Scientist: The target is a DNA mimic protein DMP19 C-terminal domain-containing protein from Actinomycetes: MTPLIDALTVRAIHAYEREDASALPGLRSLGAVMALHGISENGGLVGGGIENRFFSENVPSIDDAVEGYRWLGLSDVAGLVARARDEYLRFRPTGREELSDADAALWDQLDSEFFRVAHLERLEAAVAARLHQIAPELLPS

The starting minibinder is: VTEDEIRLAKLIRALLQSSEEDQRQLKYYKKVVRKSKSPAERAEARKKVQEILANQQAQLNAVLDE

Predicted structure:
């Protein structure tokens, strides 16, 4: 159950994607994280979340998600995302267009590890712990 | 949180995940980009991936701007 994530999805993604300066910085950070997470859920971390950002020329959003995960206290996830970006950069068009079997296996390993550790219940708990910096109007009392 | 806000949140999350058809096309063309031995096939597949992603971003922007 992720009631805070469910309540905040639209506001967070809007705050991040539309660069809403009136939104709390924590809400924008959550938006960056949720956008990457959503893409990665279906296509995998490396081949979905990371690669889509390179193809769409939105590479800075990867760094924003890394920093967002760190701010939320999910440093292991932030590290996985940063490593996935670095491993993708070795592949991306610098003259290497064919993905080696070794790199494909590494991508699968990173995707599996991301799925195992970046589940929404962890994000829900991190948001709850920092709710006054994200959406204080949702605090009890 | 209203029923409309929950429905919009699910729509935005679904757009980020793309439609089932877009996911199949992305998976197929990304495999061609990664594994084809033909530079012409890779270039065309790359173009298709970019087109699909650009359309998805335009759809997301339209929803967020409402």
């Amino acid at each position: 159950m992720t009631p805070l994530i469910d309540a905040l999805t639209v506001r967070a993604i809007h705050a991040y994607e539309r660069e809403d300066a009136s939104a709390l910085p924590g809400l924008r950070s959550l938006g960056a994280v949720m956008a990457l997470h959503g893409i990665s859920e279906n296509g995998g971390l490396v081949g979905g979340g990371i690669e889509n950002r390179f193809f769409s020329e939105n590479v800075p959003s990867i760094d924003d998600a890394v920093e967002g995960y760190r701010w939320l206290g999910l440093s292991d996830v932030a590290g996985l995302v940063a490593r996935a970006r670095d491993e993708y950069l070795r592949f991306r068009p610098t003259g290497r267009e064919e993905l080696s079997d070794a790199d494909a296996a590494l991508w699968d390993q990173l995707d599996s590890e991301f799925f195992r550790v970046a589940h929404l219940e962890r994000l829900e708990a991190a948001v709850a712990a920092r709710l006054h910096q994200i959406a204080p109007e949702l605090l009890p009392s | 949180v209203t029923e409309d806000e929950i429905r919009l949140a699910k729509l935005i999350r679904a757009l980020l995940q793309s439609s089932e058809e877009d996911q199949r096309q992305l998976k197929y063309y990304k495999k061609v980009v990664r594994k084809s031995k033909s530079p012409a096939e890779r270039a065309e597949a790359r173009k298709k991936v970019q087109e699909i992603l650009a359309n998805q971003q335009a759809q997301l922007n339209a929803v967020l701007d409402e």

How does it sit?

Colleague: These structures and binding effects, however believable, are computed rather than measured. Binder helix 1 lies along target T9 and V10, reaching E41 and N42. From helix 2, binder K30 bonds with target G47, E51 and N52. Helix 3 covers target F55, and near its end binder L64 rests against target I13, H14, E17 and R18.

Scientist: What does L16F+R42K+V49M do?

Colleague: It is predicted to impair binding. In the parent, our best design so far, L16 grazes the target patch around G38, R42 meets target E97, and V49 meets target F55. The variant cannot be placed reliably. Larger side chains at 16 or 49 may crowd the interface, but no single change can be blamed.

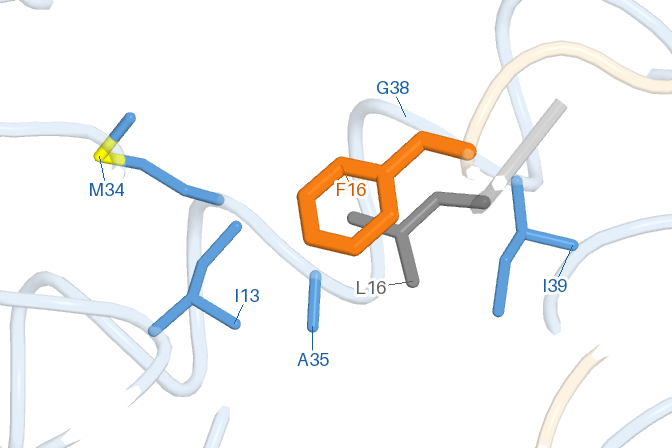
L16F overlaid on the parent's pose near target I13, M34, A35, G38 and I39, with the old side chain gray, the new one orange and target residues blue. In every panel, a dashed line is a polar contact in that particular model; the text counts only contacts that most of the models share.

Scientist: And V49Y alone?

Colleague: Predicted binding is reduced, with no dependable pose. The parent's compact valine on helix 3 fits against target F55, where a tyrosine ring may lack room. Valine stays.

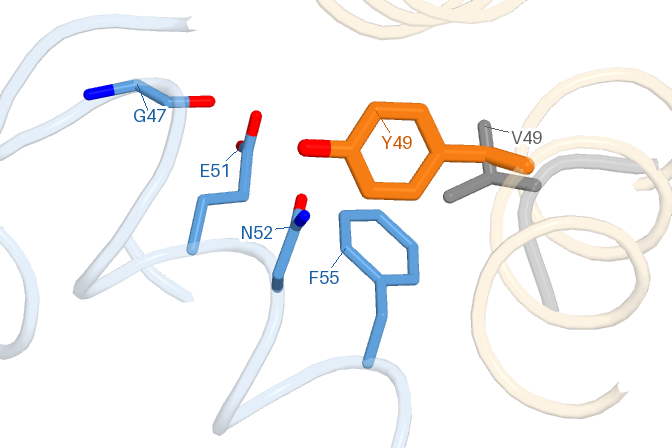
V49Y overlaid on the parent's pose, with target G47, E51, N52 and F55.

Scientist: What about R42A, early in helix 3?

Colleague: It is predicted to boost binding greatly. Arginine lay against target E97, whereas alanine just brushes target R96. Binder L16 now settles on target G38 and binder S18 gains a backbone hydrogen bond to target N42, although binder R34 releases target E51 and L99. Removing a long, positive side chain near target R96 plausibly relieves crowding or repulsion. This becomes the parent.

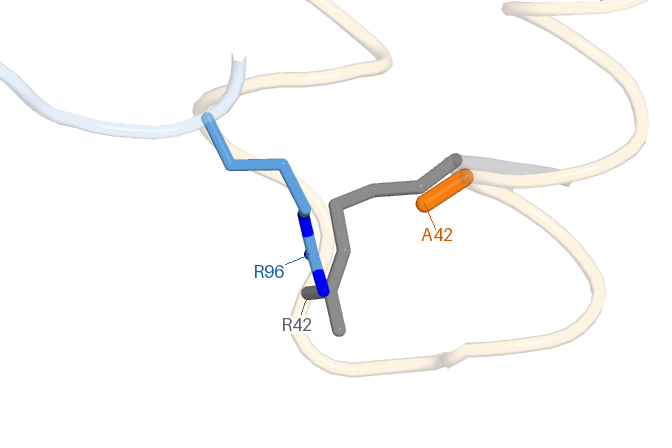
R42A beside target R96, with the old binder overlaid on the new pose.

Scientist: How does L8Y+Q23R+L64Y fare?

Colleague: It is predicted to destabilize the complex severely and is dropped. In the parent, L8 skims target V10, Q23 touches target N42, and L64 nestles among target I13, H14, E17 and R18. All three replacements are bulkier and might not fit, but without a trustworthy pose the cause stays open.

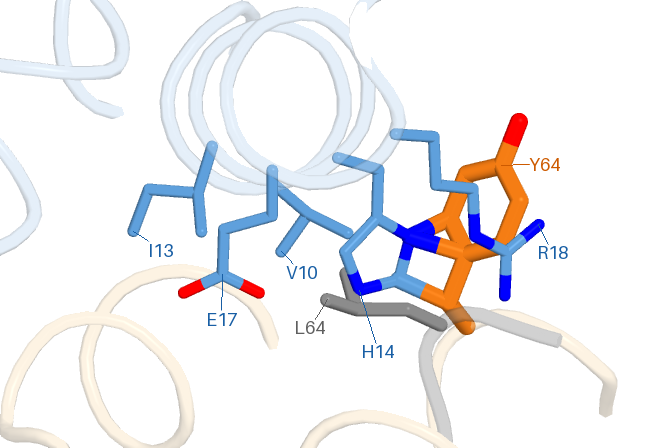
L64Y with target V10, I13, H14, E17 and R18.

Scientist: And L16V+V33I+D65L?

Colleague: Predicted binding is sharply reduced, so the parent stands. The shorter valine at binder 16 loses target A35 and G38 and hardly reaches I39. Leucine at binder 65 forfeits the salt bridge to target R18. Binder I33 adds packing against target F55 and R96, so the losses seem likelier culprits, though none is isolated.

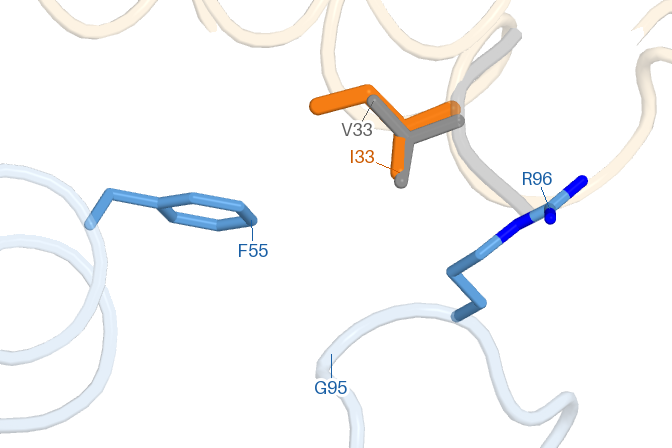
V33I with target F55, G95 and R96.

Scientist: What does L8K do in helix 1?

Colleague: It is predicted to improve binding and is carried forward. Leucine only skimmed target V10, while lysine packs against it, and binder L16 gains contact with target I39. Lysine may suit this edge because its hydrocarbon stem can cover valine while its charge stays in water.

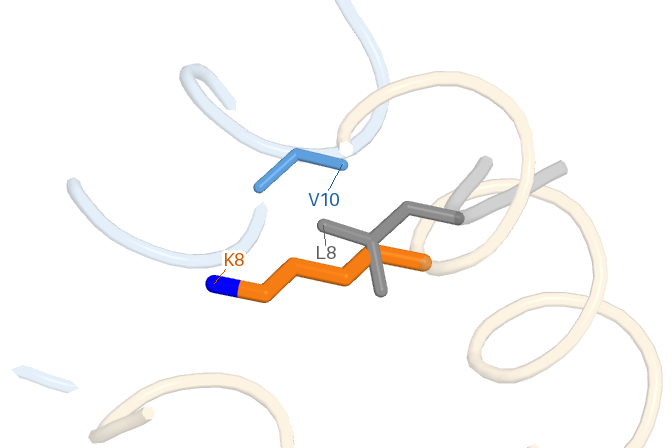
L8K beside target V10.

Scientist: And Q17P, at that helix's end?

Colleague: It is predicted to diminish binding. Glutamine hydrogen-bonds to target E41 and, through its backbone, to target N42. Proline merely leans on N42, and binder I12 loses target I13. Proline's ring constrains the backbone, which may spoil the geometry for the N42 bond. The parent is kept.

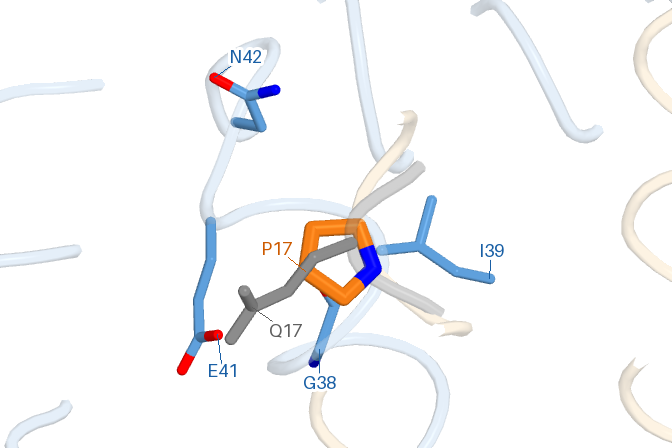
Q17P with target G38, I39, E41 and N42.

Scientist: What about L15I+Q17N+P39D?

Colleague: This variant is predicted to stabilize the complex and becomes the parent. Binder N17 keeps the hydrogen bonds to target E41 and N42 and adds one to the backbone of target G38. On helix 3, binder D39 forms a salt bridge with target R96, where proline had no lasting contact. Neither residue at binder 15 steadily touches the target. The new polar contacts could both help, but their shares cannot be separated.

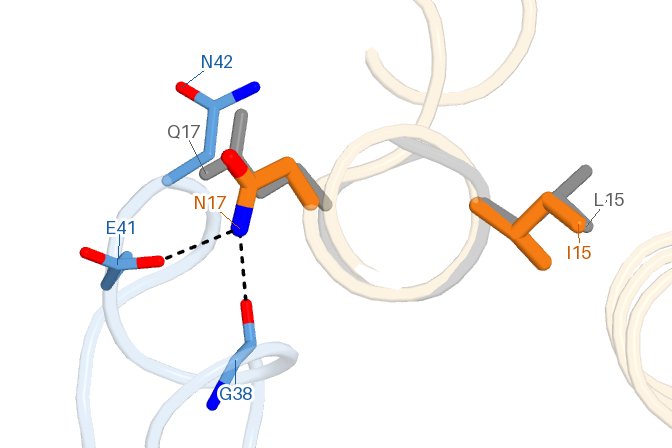
Q17N and L15I with target G38, E41 and N42.

Scientist: How does R13K compare?

Colleague: Predicted binding is essentially unchanged. The parent's arginine on helix 1 forms a salt bridge with target E41, which lysine scarcely reaches. That bridge apparently adds little, as is common for pairs exposed to water. Arginine stays.

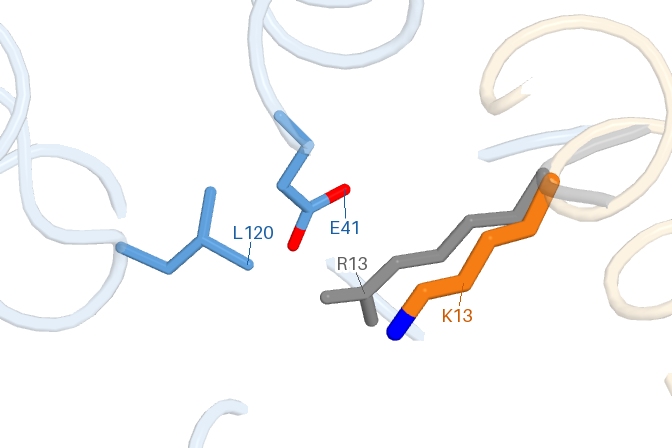
R13K with target E41 and L120.

Scientist: And L16N?

Colleague: It is predicted to impair binding severely. Leucine covers target A35, G38 and I39, and asparagine keeps only the last two. Binder N17 also loses its hydrogen bonds to target G38 and E41, and binder K30 its bond to target G47. Burying a polar amide on this nonpolar patch is probably costly and seems to unsettle other contacts. Leucine is retained.

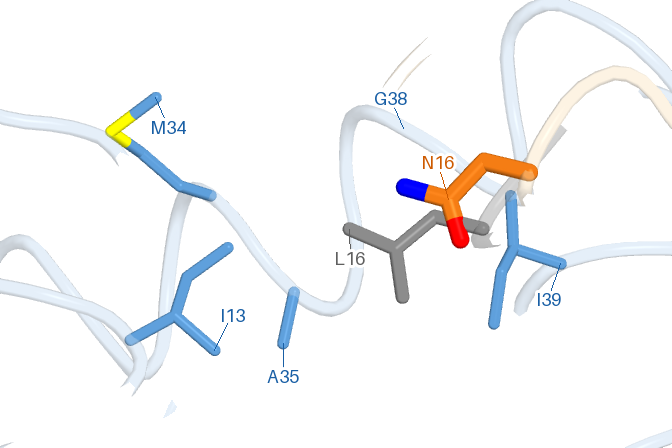
L16N with target I13, M34, A35, G38 and I39.

Scientist: What happens next door with N17G?

Colleague: Predicted binding stays about level, and the parent remains. Glycine gives up the side-chain bonds to target G38 and E41 but preserves the backbone bond to target N42. Since proline loses that bond and fares worse, the backbone here probably matters more than the side chain.

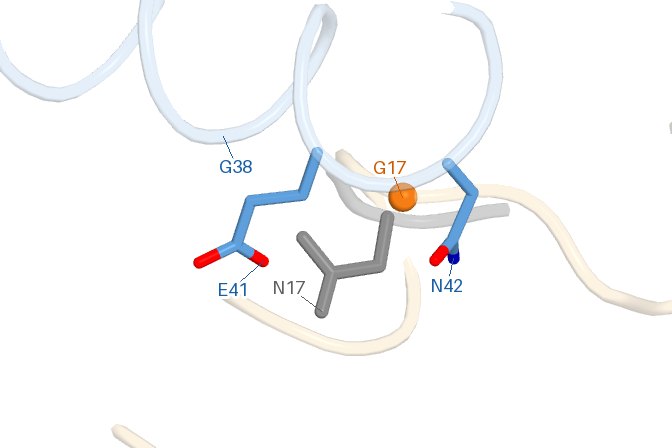
N17G with target G38, E41 and N42.

Scientist: And R13Y?

Colleague: It makes no appreciable difference to predicted binding and is not adopted. Tyrosine trades the salt bridge with target E41 for packing against target T9. As with lysine, the bridge looks dispensable.

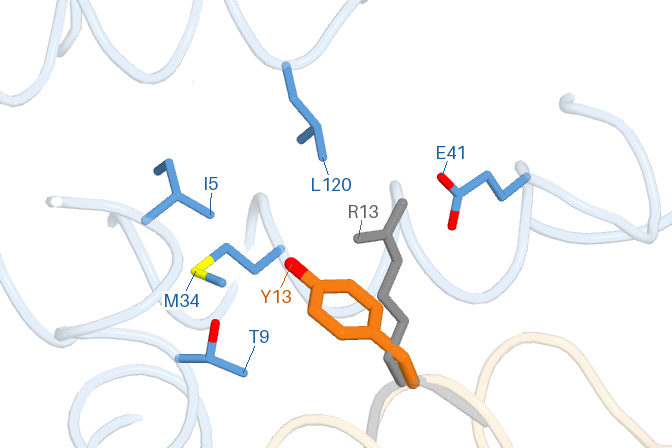
R13Y with target I5, T9, M34, E41 and L120.

Scientist: What about V33T, on helix 2?

Colleague: Predicted binding is unchanged, so valine stays. Both residues hydrogen-bond through their backbone to target R96, which may explain why a similarly shaped polar side chain is tolerated. Binder R46 loses its bond to the backbone of target T94 at no evident cost.

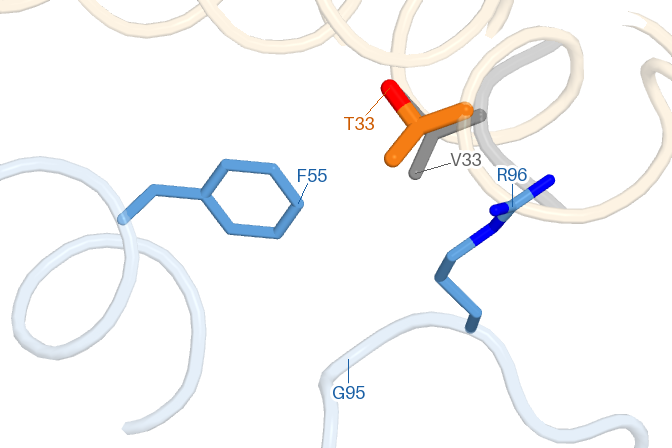
V33T with target F55, G95 and R96.

Scientist: And Y28H+K31E+V49I?

Colleague: Binding is predicted to be much the same, and the parent is kept. Binder positions 28 and 31 make no persistent target contact before or after, and isoleucine at 49 meets target F55 as valine does. The salt bridge from binder K35 to target E98 disappears without an apparent net penalty.

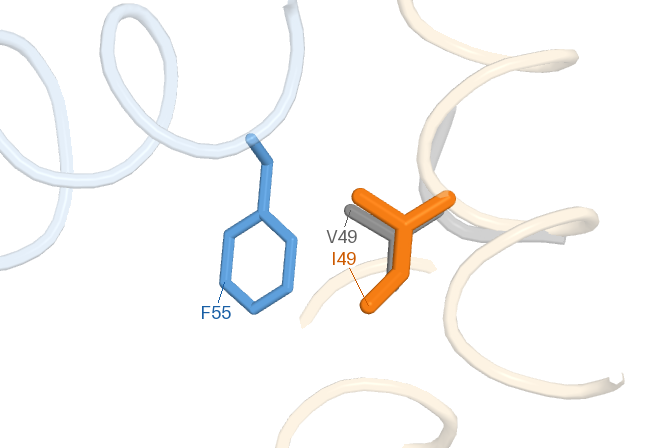
V49I beside target F55.

Scientist: How does N17R+K30S+L53S do?

Colleague: It is predicted to diminish binding greatly and is set aside. Serine at binder 30 still touches target F55 but loses lysine's salt bridge to target E51 and hydrogen bonds to G47 and N52. Serine at binder 53 gives up most of leucine's packing against target N52 and S56. Binder R17 pairs with target E41 but lacks the backbone bond to N42, and binder L16 slips off target G38. Any of these losses could contribute.

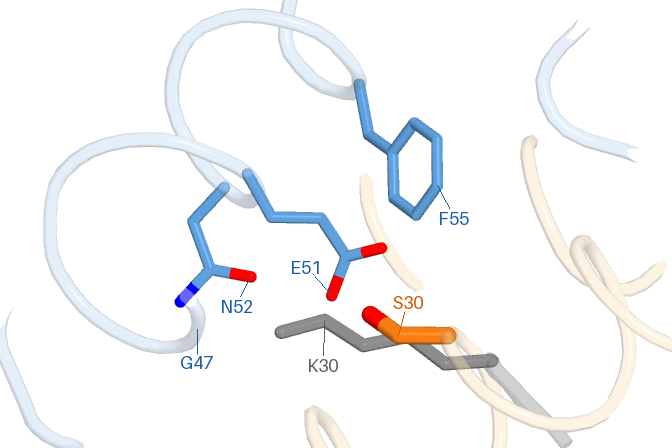
K30S with target G47, E51, N52 and F55.

Scientist: And S18G, in the loop after helix 1?

Colleague: Predicted binding is about the same. Serine and glycine both only graze target N42, so there seems little to gain or lose. Serine stays.

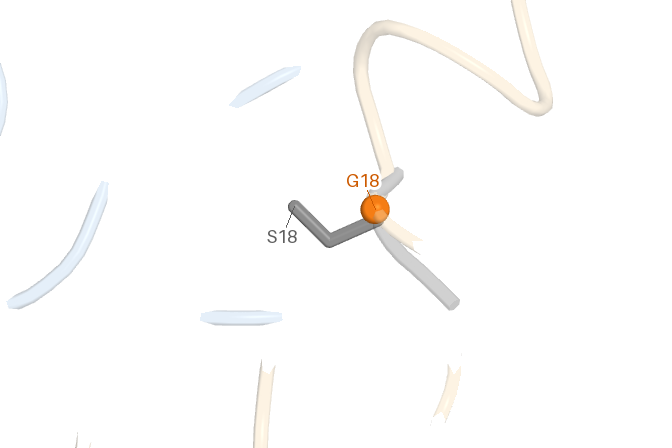
S18G, with no target residue near enough to draw.

Scientist: Which design is best overall?

Colleague: The one carrying L8K+L15I+Q17N+P39D+R42A, which has a confidently modelled interface and far better predicted binding than the start: VTEDEIRKAKLIRAILNSSEEDQRQLKYYKKVVRKSKSDAEAAEARKKVQEILANQQAQLNAVLDE

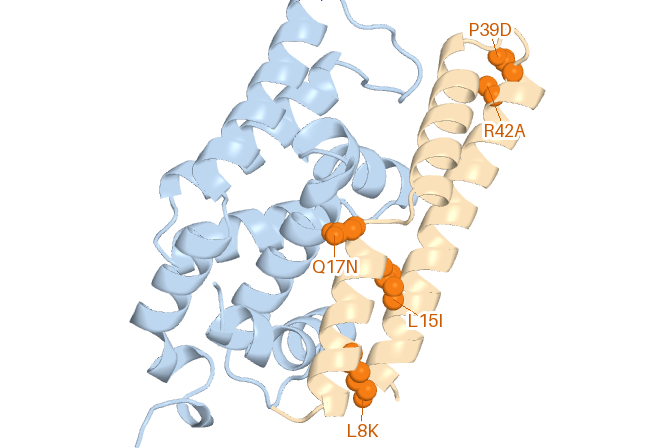
The final complex, with the target pale blue, the binder pale orange and side chains that differ from the start as orange spheres.

Scientist: So what does this target want from a binder?

Colleague: The predictions favor leucine at binder 16 on the nonpolar patch of target A35, G38 and I39, beside a residue 17 whose backbone can bond to target N42. Near target R96 they favor a small alanine at binder 42 and possibly an acid at binder 39, while lysine at binder 8 suits target V10. A compact, branched hydrophobic residue fits binder 49 against target F55. Binder K30, L53, L64 and D65 look worth keeping for their charge pairing or packing, though that evidence comes only from combined changes. Binder positions 13, 18 and 33 tolerate some substitution. The things to avoid in the binder are a polar residue at 16, proline at 17, arginine at 42 and tyrosine at 49.